A binder for this site on a bacterial DUF2283 domain-containing protein had to solve a problem of mixed chemistry. The target's strands and loops placed acidic and basic side chains among small hydrophobic patches, so a group that suited one residue could be a poor partner for its neighbor. The binder was a nanobody, numbered here sequentially along its chain, as is the target. Every structure and effect described came from computational prediction, not from measurement.

Target sequence: MNISYDKQADAMYIRFQEDKVEKTIKIQEGIIIDINSNGNLLGIELLDVSLKMPLESLSHIGFDFPIEKHKTLTSA

Starting nanobody, the initial running best: QVQLQESGGGSVQAGGSLTLSCAASGYSISNYNMGWFRQAPGKENEGVAAIRRSDGKTTYADSVKGRFTISRDNAKDTVYLRMNSLKPEDTAIYYCASGRAYGLKPGSYDYWGQGTQVTVSS

Folding the sequences together gives this model.
């Protein structure tokens, strides 16, 4: 999983996997989901991000998953 | 096969104009953000202009704002870069790209053309 933010464009993309986009779904203004030919999630695009959240919340990412009790992910 | 093909490059005097075209094949550009990038000798690839797939809103590098205009024609699967008031510093190989991530960062784009040379002489 890769998360990118372009400051000049004020846009974020969350990449789950690489494939050709078959369909885009606009959930609402500035929130778009990319889907491949198998119906699988490719990524999520967020537009006008500074209007949706404080940009300082992008300086840190916490991951909370049910993984083995001795393993911890500290960054993305 | 997804392909992008640039055209319209060439030599021009400072203050002149050029329009670049980028034809896509093997897919519909309506599902992608489109961008123009450039690389001068000895310099890194930099974003010039991008146009959003969702509504056609545009973003420009500060160095070209007011001089360059990106546009798209989804029915023809073609993207354009109209370049006015050209300066010698605009000399570069210009690349068309399409991607899911909107912006001016080259690493965010998925498909790339082979480039077209633009040379601006003083």
């Amino acid at each position: 999983m890769n998360i990118s933010y372009d400051k000049q464009a004020d846009a974020m993309y969350i990449r789950f996997q690489e494939d050709k986009v078959e369909k885009t779904i606009k959930i609402q203004e500035g929130i778009i989901i990319d889907i491949n030919s198998n119906g699988n999630l490719l990524g999520i695009e967020l537009l006008d991000v500074s209007l949706k959240m404080p940009l300082e919340s992008l300086s840190h990412i916490g991951f909370d998953f049910p993984i083995e009790k001795h393993k911890t992910l500290t960054s993305a | 096969q997804v392909q992008l093909q640039e055209s319209g490059g060439g030599s021009v005097q400072a203050g002149g104009s050029l329009t670049l075209s980028c034809a896509a094949s093997g897919y519909s550009i309506s599902n992608y953000n489109m961008g123009w990038f450039r690389q001068a000798p000895g310099k890194e690839n930099e974003g010039v202009a991008a146009i959003r797939r969702s509504d056609g809103k545009t973003t420009y590098a500060d160095s070209v704002k007011g001089r360059f205009t990106i546009s798209r024609d989804n029915a023809k699967d073609t993207v354009y870069l109209r370049m006015n008031s050209l300066k010698p510093e605009d000399t570069a190989i210009y690349y068309c790209a399409s991607g899911r991530a909107y912006g001016l960062k080259p690493g965010s784009y998925d498909y790339w053309g082979q480039g077209t040379q633009v040379t601006v002489s003083s």

The first design carried S54Q in CDR2, where the serine only grazed target I32 and L47. The mutation was predicted to be helpful, and the design became the running best. Glutamine lay against target K26, E29, I32 and L47 and hydrogen-bonded to E29 and the G30 backbone. Its length and amide tip probably suited a patch that was partly hydrophobic and partly polar.

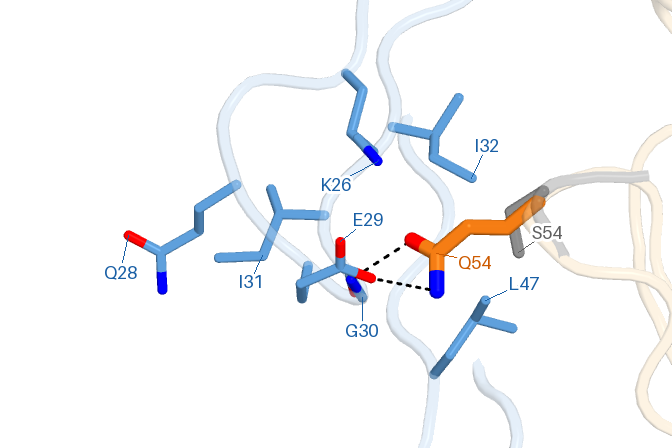
S54Q near target K26, E29, G30, I32 and L47, with the old side chain gray, the new one orange and target residues blue. The close-ups each come from a single predicted structure, whose polar contacts are dashed; a bond that most other predictions lack is treated as absent in the text.

Q54F+K57R replaced that glutamine and a CDR2 lysine that formed a salt bridge with target D48. This design underperformed the running best in silico and was set aside. Arginine kept the bridge, while phenylalanine rested on target T24 and I32 without the amide's hydrogen bonds, and binder Y102 lost contact with target L47. The missing hydrogen bonds were a plausible cause, although neither mutation was isolated here.

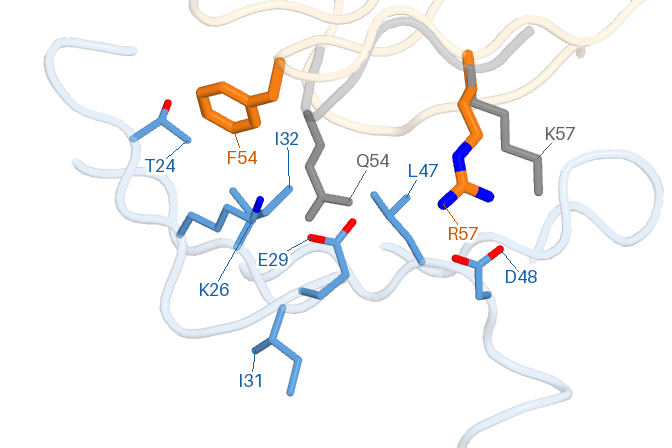
Q54F+K57R with target T24, K26, E29, I32, L47 and D48.

R100K altered a CDR3 arginine that contacted target Y13, V21 and D34, paired with E18, hydrogen-bonded to the Q17 backbone and sat near the like charge of R15. The change was predicted to be harmless but no gain, so arginine stayed. Lysine gave up the Q17 bond and retained the rest, suggesting that either long, positive side chain could serve.

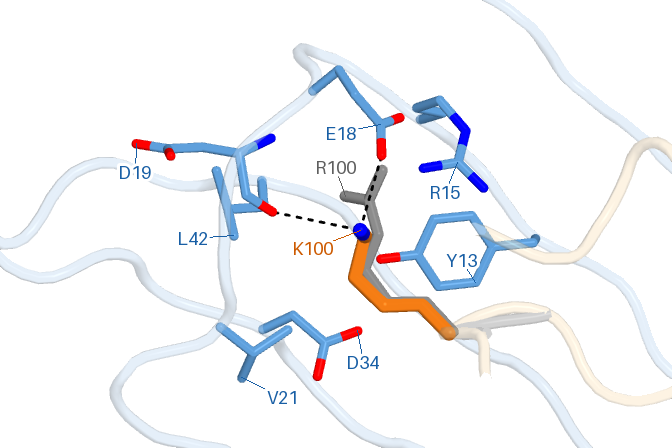
R100K among target Y13, R15, E18, V21 and D34.

In N31H+L104R, the CDR1 asparagine had touched and hydrogen-bonded to target T24, while the CDR3 leucine had lain on target Q8 and bonded to D6 through its backbone. The pair outperformed the running best in silico, and both were carried forward. Histidine spread along target V21 through T24, keeping the T24 bond and adding one to the E22 backbone. Arginine traded the leucine's contacts for a hydrogen bond to Q8. Elsewhere, binder Y27 reached target K20 and binder D55 no longer sat close to the like charge of target E29, though binder K57 and T59 lost their respective contacts with D48 and Q8. Broader coverage of the strand may have helped, but the credit could not be divided.

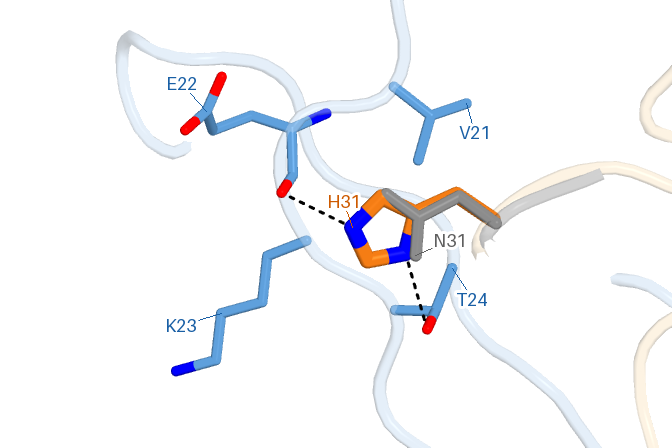
N31H beside target V21, E22, K23 and T24.

N33Y+Y102M changed a CDR1 asparagine hydrogen-bonded to target E45 and a CDR3 tyrosine that covered target A9 and A11 and bonded to E45 through its backbone. Together they were predicted to be very harmful and were dropped. Y33 still bonded to E45, but M102 retained only A9. In CDR2, R52 lost its salt bridge to target D48 and Q54 lost its hold on target E29, so the disturbance apparently extended beyond the mutated positions.

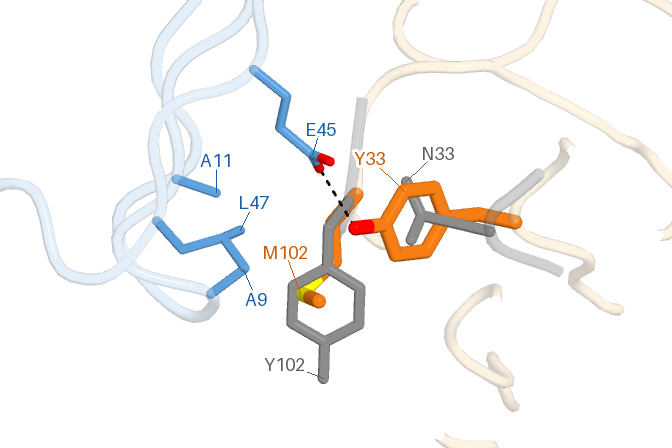
N33Y+Y102M with target A9, A11, E45 and L47.

Next came R53N, at a CDR2 arginine that bridged to target D34 and E45. It underperformed by a wide margin in silico, and arginine was retained. Asparagine found no stable partner, and neighboring Q54 lost its bond to the target G30 backbone. A short, neutral side chain presumably could neither reach the acidic pair nor balance its charge.

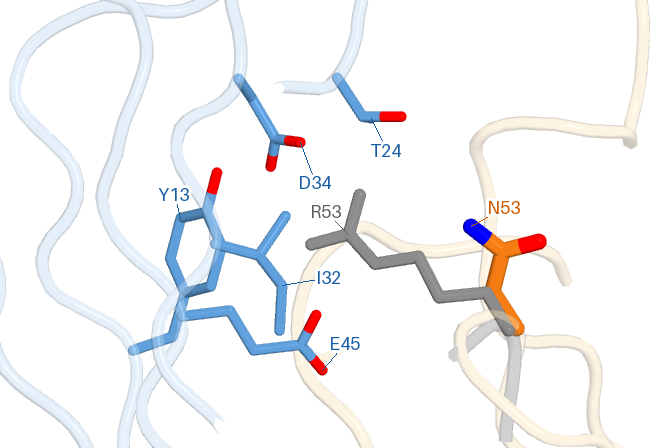
R53N near target Y13, I32, D34 and E45.

H31D+N33H exchanged the histidine lying along target V21 through T24 and the asparagine bonded to target E45. The combination was predicted to be strongly harmful and was discarded. Aspartate kept only V21 and the T24 bond. H33 bonded to and pressed against E45, while binder Q54 lost target E29 and G30. Reduced coverage, a negative charge near target E22 or added bulk at position 33 could each have contributed.

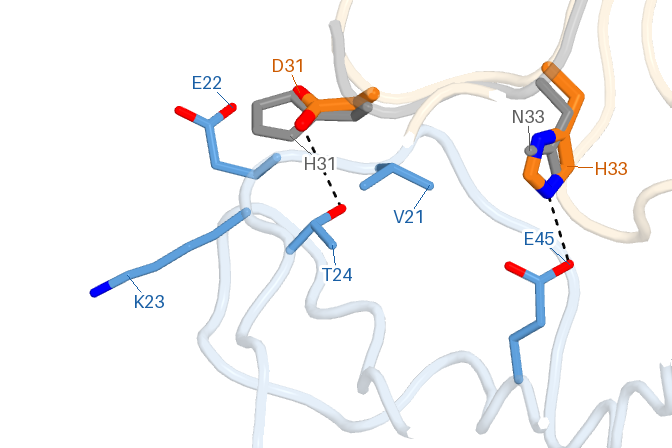
H31D+N33H with target V21 through T24 and E45.

Y111R replaced a CDR3 tyrosine that only brushed target D19 and K20. In silico the design fell far below the running best, which stood. Arginine made no lasting target contact, and binder V2 and Y27 both came away from K20. The tyrosine may have supported these residues from within the nanobody, since its own target contacts hardly explained so large a loss.

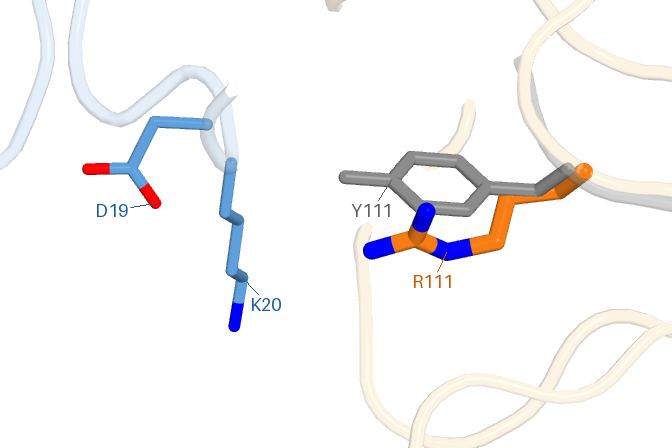
Y111R beside target D19 and K20.

N33Y was then made alone, again replacing the asparagine bonded to target E45. It was predicted to be severely harmful even by itself and was not kept. Tyrosine preserved the bond and leaned on E45, but binder R52 lost target L47 and D48, and binder Q54 switched its hydrogen bond from E29 to E45. The ring probably displaced CDR2, at a cost its own contacts could not repay.

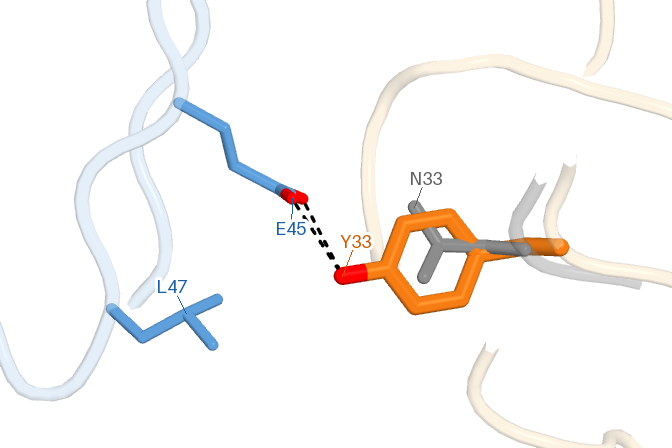
N33Y with target E45 and L47.

H31K+Y102F revisited the histidine on target V21 through T24 and the tyrosine over target A9 and A11. This pair underperformed in silico, leaving the running best unchanged. Phenylalanine reproduced the tyrosine's contacts, whereas lysine lost target K23 and the hydrogen bonds to E22 and T24. Binder K57 regained target D48, but Y27 left target K20. The contacts pointed toward position 31, without ruling out a role for the tyrosine hydroxyl.

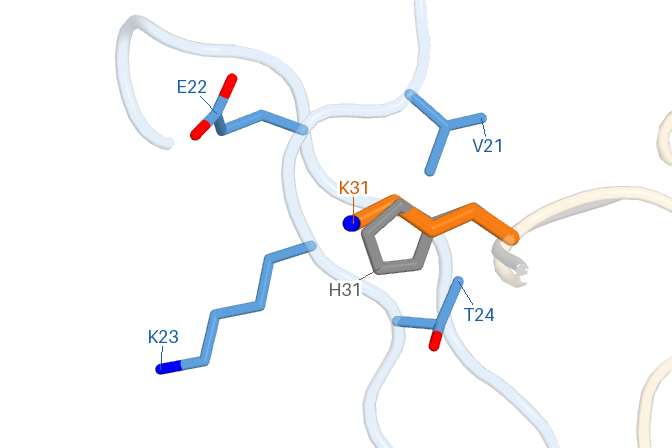
H31K beside target V21, E22, K23 and T24.

A101L enlarged a CDR3 alanine that touched only target Y13. The design outperformed the running best in silico and took its place. Leucine kept Y13 and extended to target S4, A11 and M12, although binder Y102 relinquished A11 and binder R100 lost a bond to the target L42 backbone. The larger hydrophobic side chain probably filled space over the strands that alanine had left open.

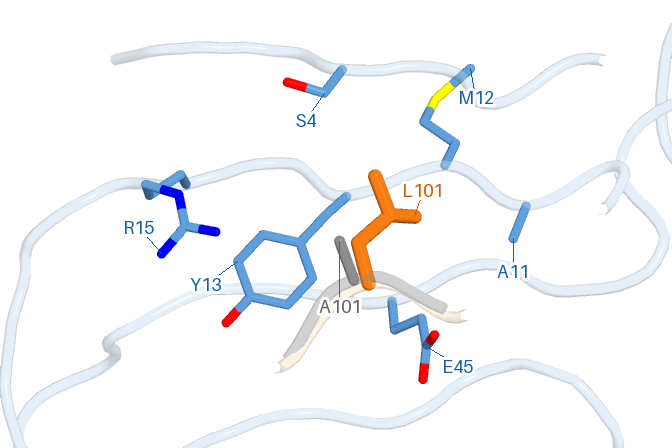
A101L with target S4, A11, M12 and Y13.

R100K was tried on this new background, where the arginine still contacted target Y13, V21, D34 and E18 and hydrogen-bonded to Y13 and the Q17 backbone. Once more it was predicted to be harmless, and it was not adopted. Lysine stayed on Y13 and V21 and bonded to the D19 backbone, but lost D34, the E18 salt bridge and the arginine's hydrogen bonds. Length and charge may therefore have mattered more than any particular pairing.

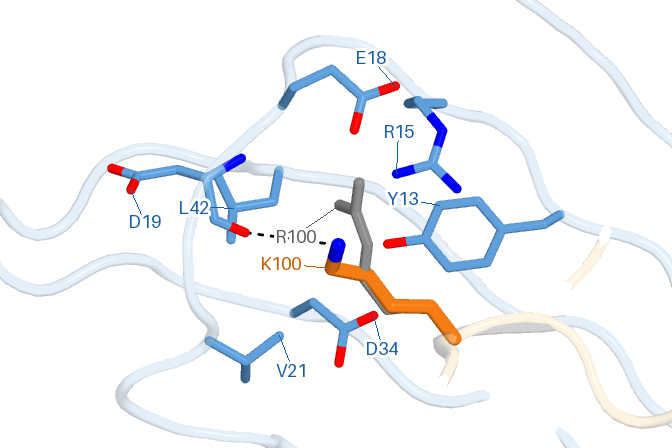
R100K among target Y13, R15, E18, D19, V21 and D34.

N33D+R100W replaced both that arginine and the asparagine bonded to target E45. The design underperformed drastically in silico and was abandoned. No reliable pose emerged, so its contacts could not be read. On chemical grounds, aspartate might have repelled E45, and tryptophan removed a positive charge near target E18 and D34.

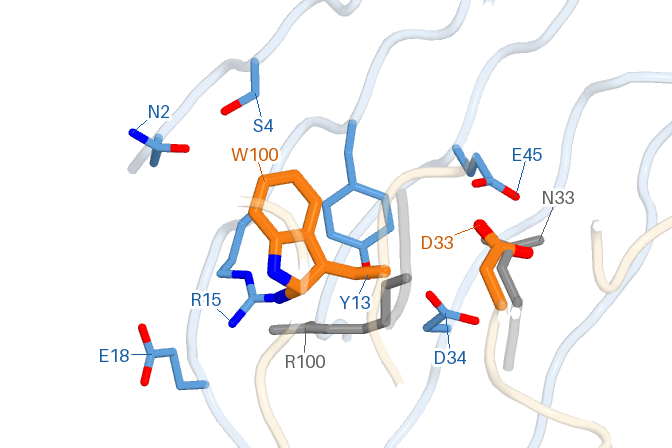
N33D+R100W with target Y13, R15, E18, D34 and E45.

K57R was made singly, at a lysine that by then scarcely reached target D48. It performed on a par with the running best in silico, and lysine remained. Arginine formed a salt bridge with D48, perhaps too exposed to solvent to add much. This also suggested that Q54F had been the costlier half of the earlier Q54F+K57R pair.

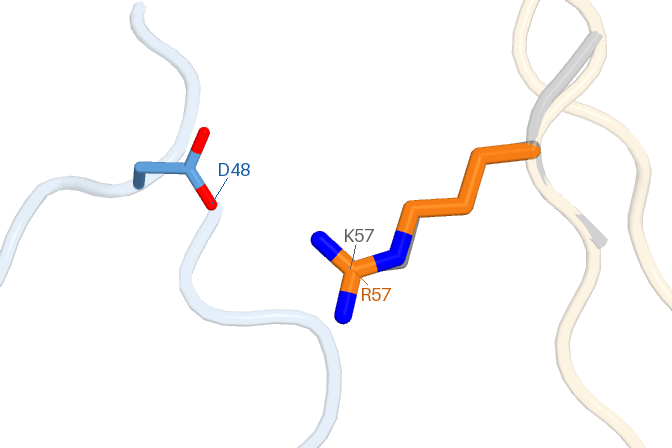
K57R beside target D48.

G26S+D110L changed a CDR1 glycine whose backbone bonded to target K20 and a CDR3 aspartate that paired with target R15 while lying near E18. The mutations were predicted to be harmful together and were left out. Serine preserved the backbone bond, but leucine merely skimmed E18. Losing the R15 salt bridge probably outweighed any relief of repulsion, although a cost from replacing the flexible glycine could not be excluded.

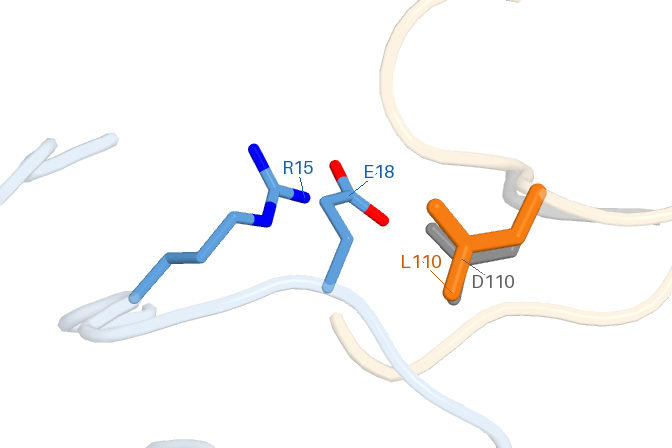
D110L with target R15 and E18.

S108G removed a CDR3 side chain in marginal contact with target D6. It was predicted to be harmless, with no advantage to carry forward. Glycine had no persistent target contact, and binder Y102 regained target A11. The serine apparently contributed little.

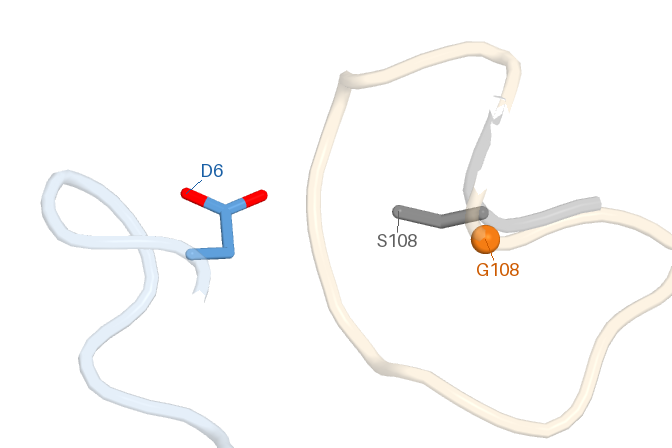
S108G beside target D6.

The best design overall combined S54Q, N31H, L104R and A101L. It far outperformed the starting nanobody in silico, with a confidently predicted interface.

Final sequence: QVQLQESGGGSVQAGGSLTLSCAASGYSISHYNMGWFRQAPGKENEGVAAIRRQDGKTTYADSVKGRFTISRDNAKDTVYLRMNSLKPEDTAIYYCASGRLYGRKPGSYDYWGQGTQVTVSS

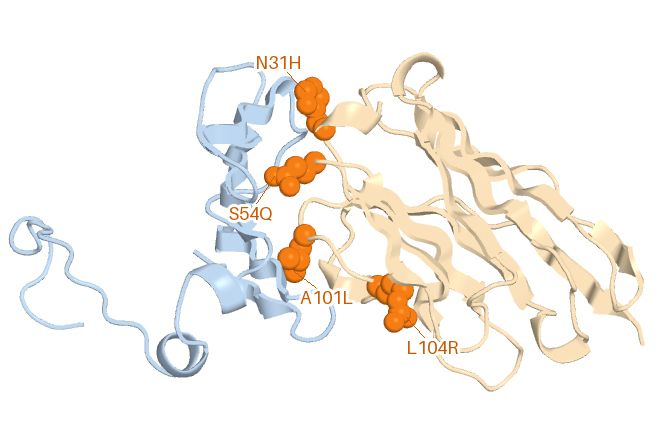
The final complex, with the target pale blue, the binder pale orange and side chains that differ from the start shown as orange spheres.

For this target, the predictions favored a long, positive side chain at binder position 53 for the acidic D34 and E45, a long amide at 54 for the patch around E29 and I32, and leucine over alanine at 101 for the surface around A11 and Y13. Position 33 did best with a compact, neutral hydrogen-bonding partner for E45, while 100 accepted arginine or lysine. With less certainty, because they were changed only in pairs, the predictions supported histidine at 31 along target V21 through T24, tyrosine at 102, arginine at 104 and aspartate at 110 opposite target R15. Binder positions 57 and 108 tolerated the changes tried. They argued against bulk at 33, against removing the charge at 53, and against replacing Y111 with arginine, even though that tyrosine hardly met the target.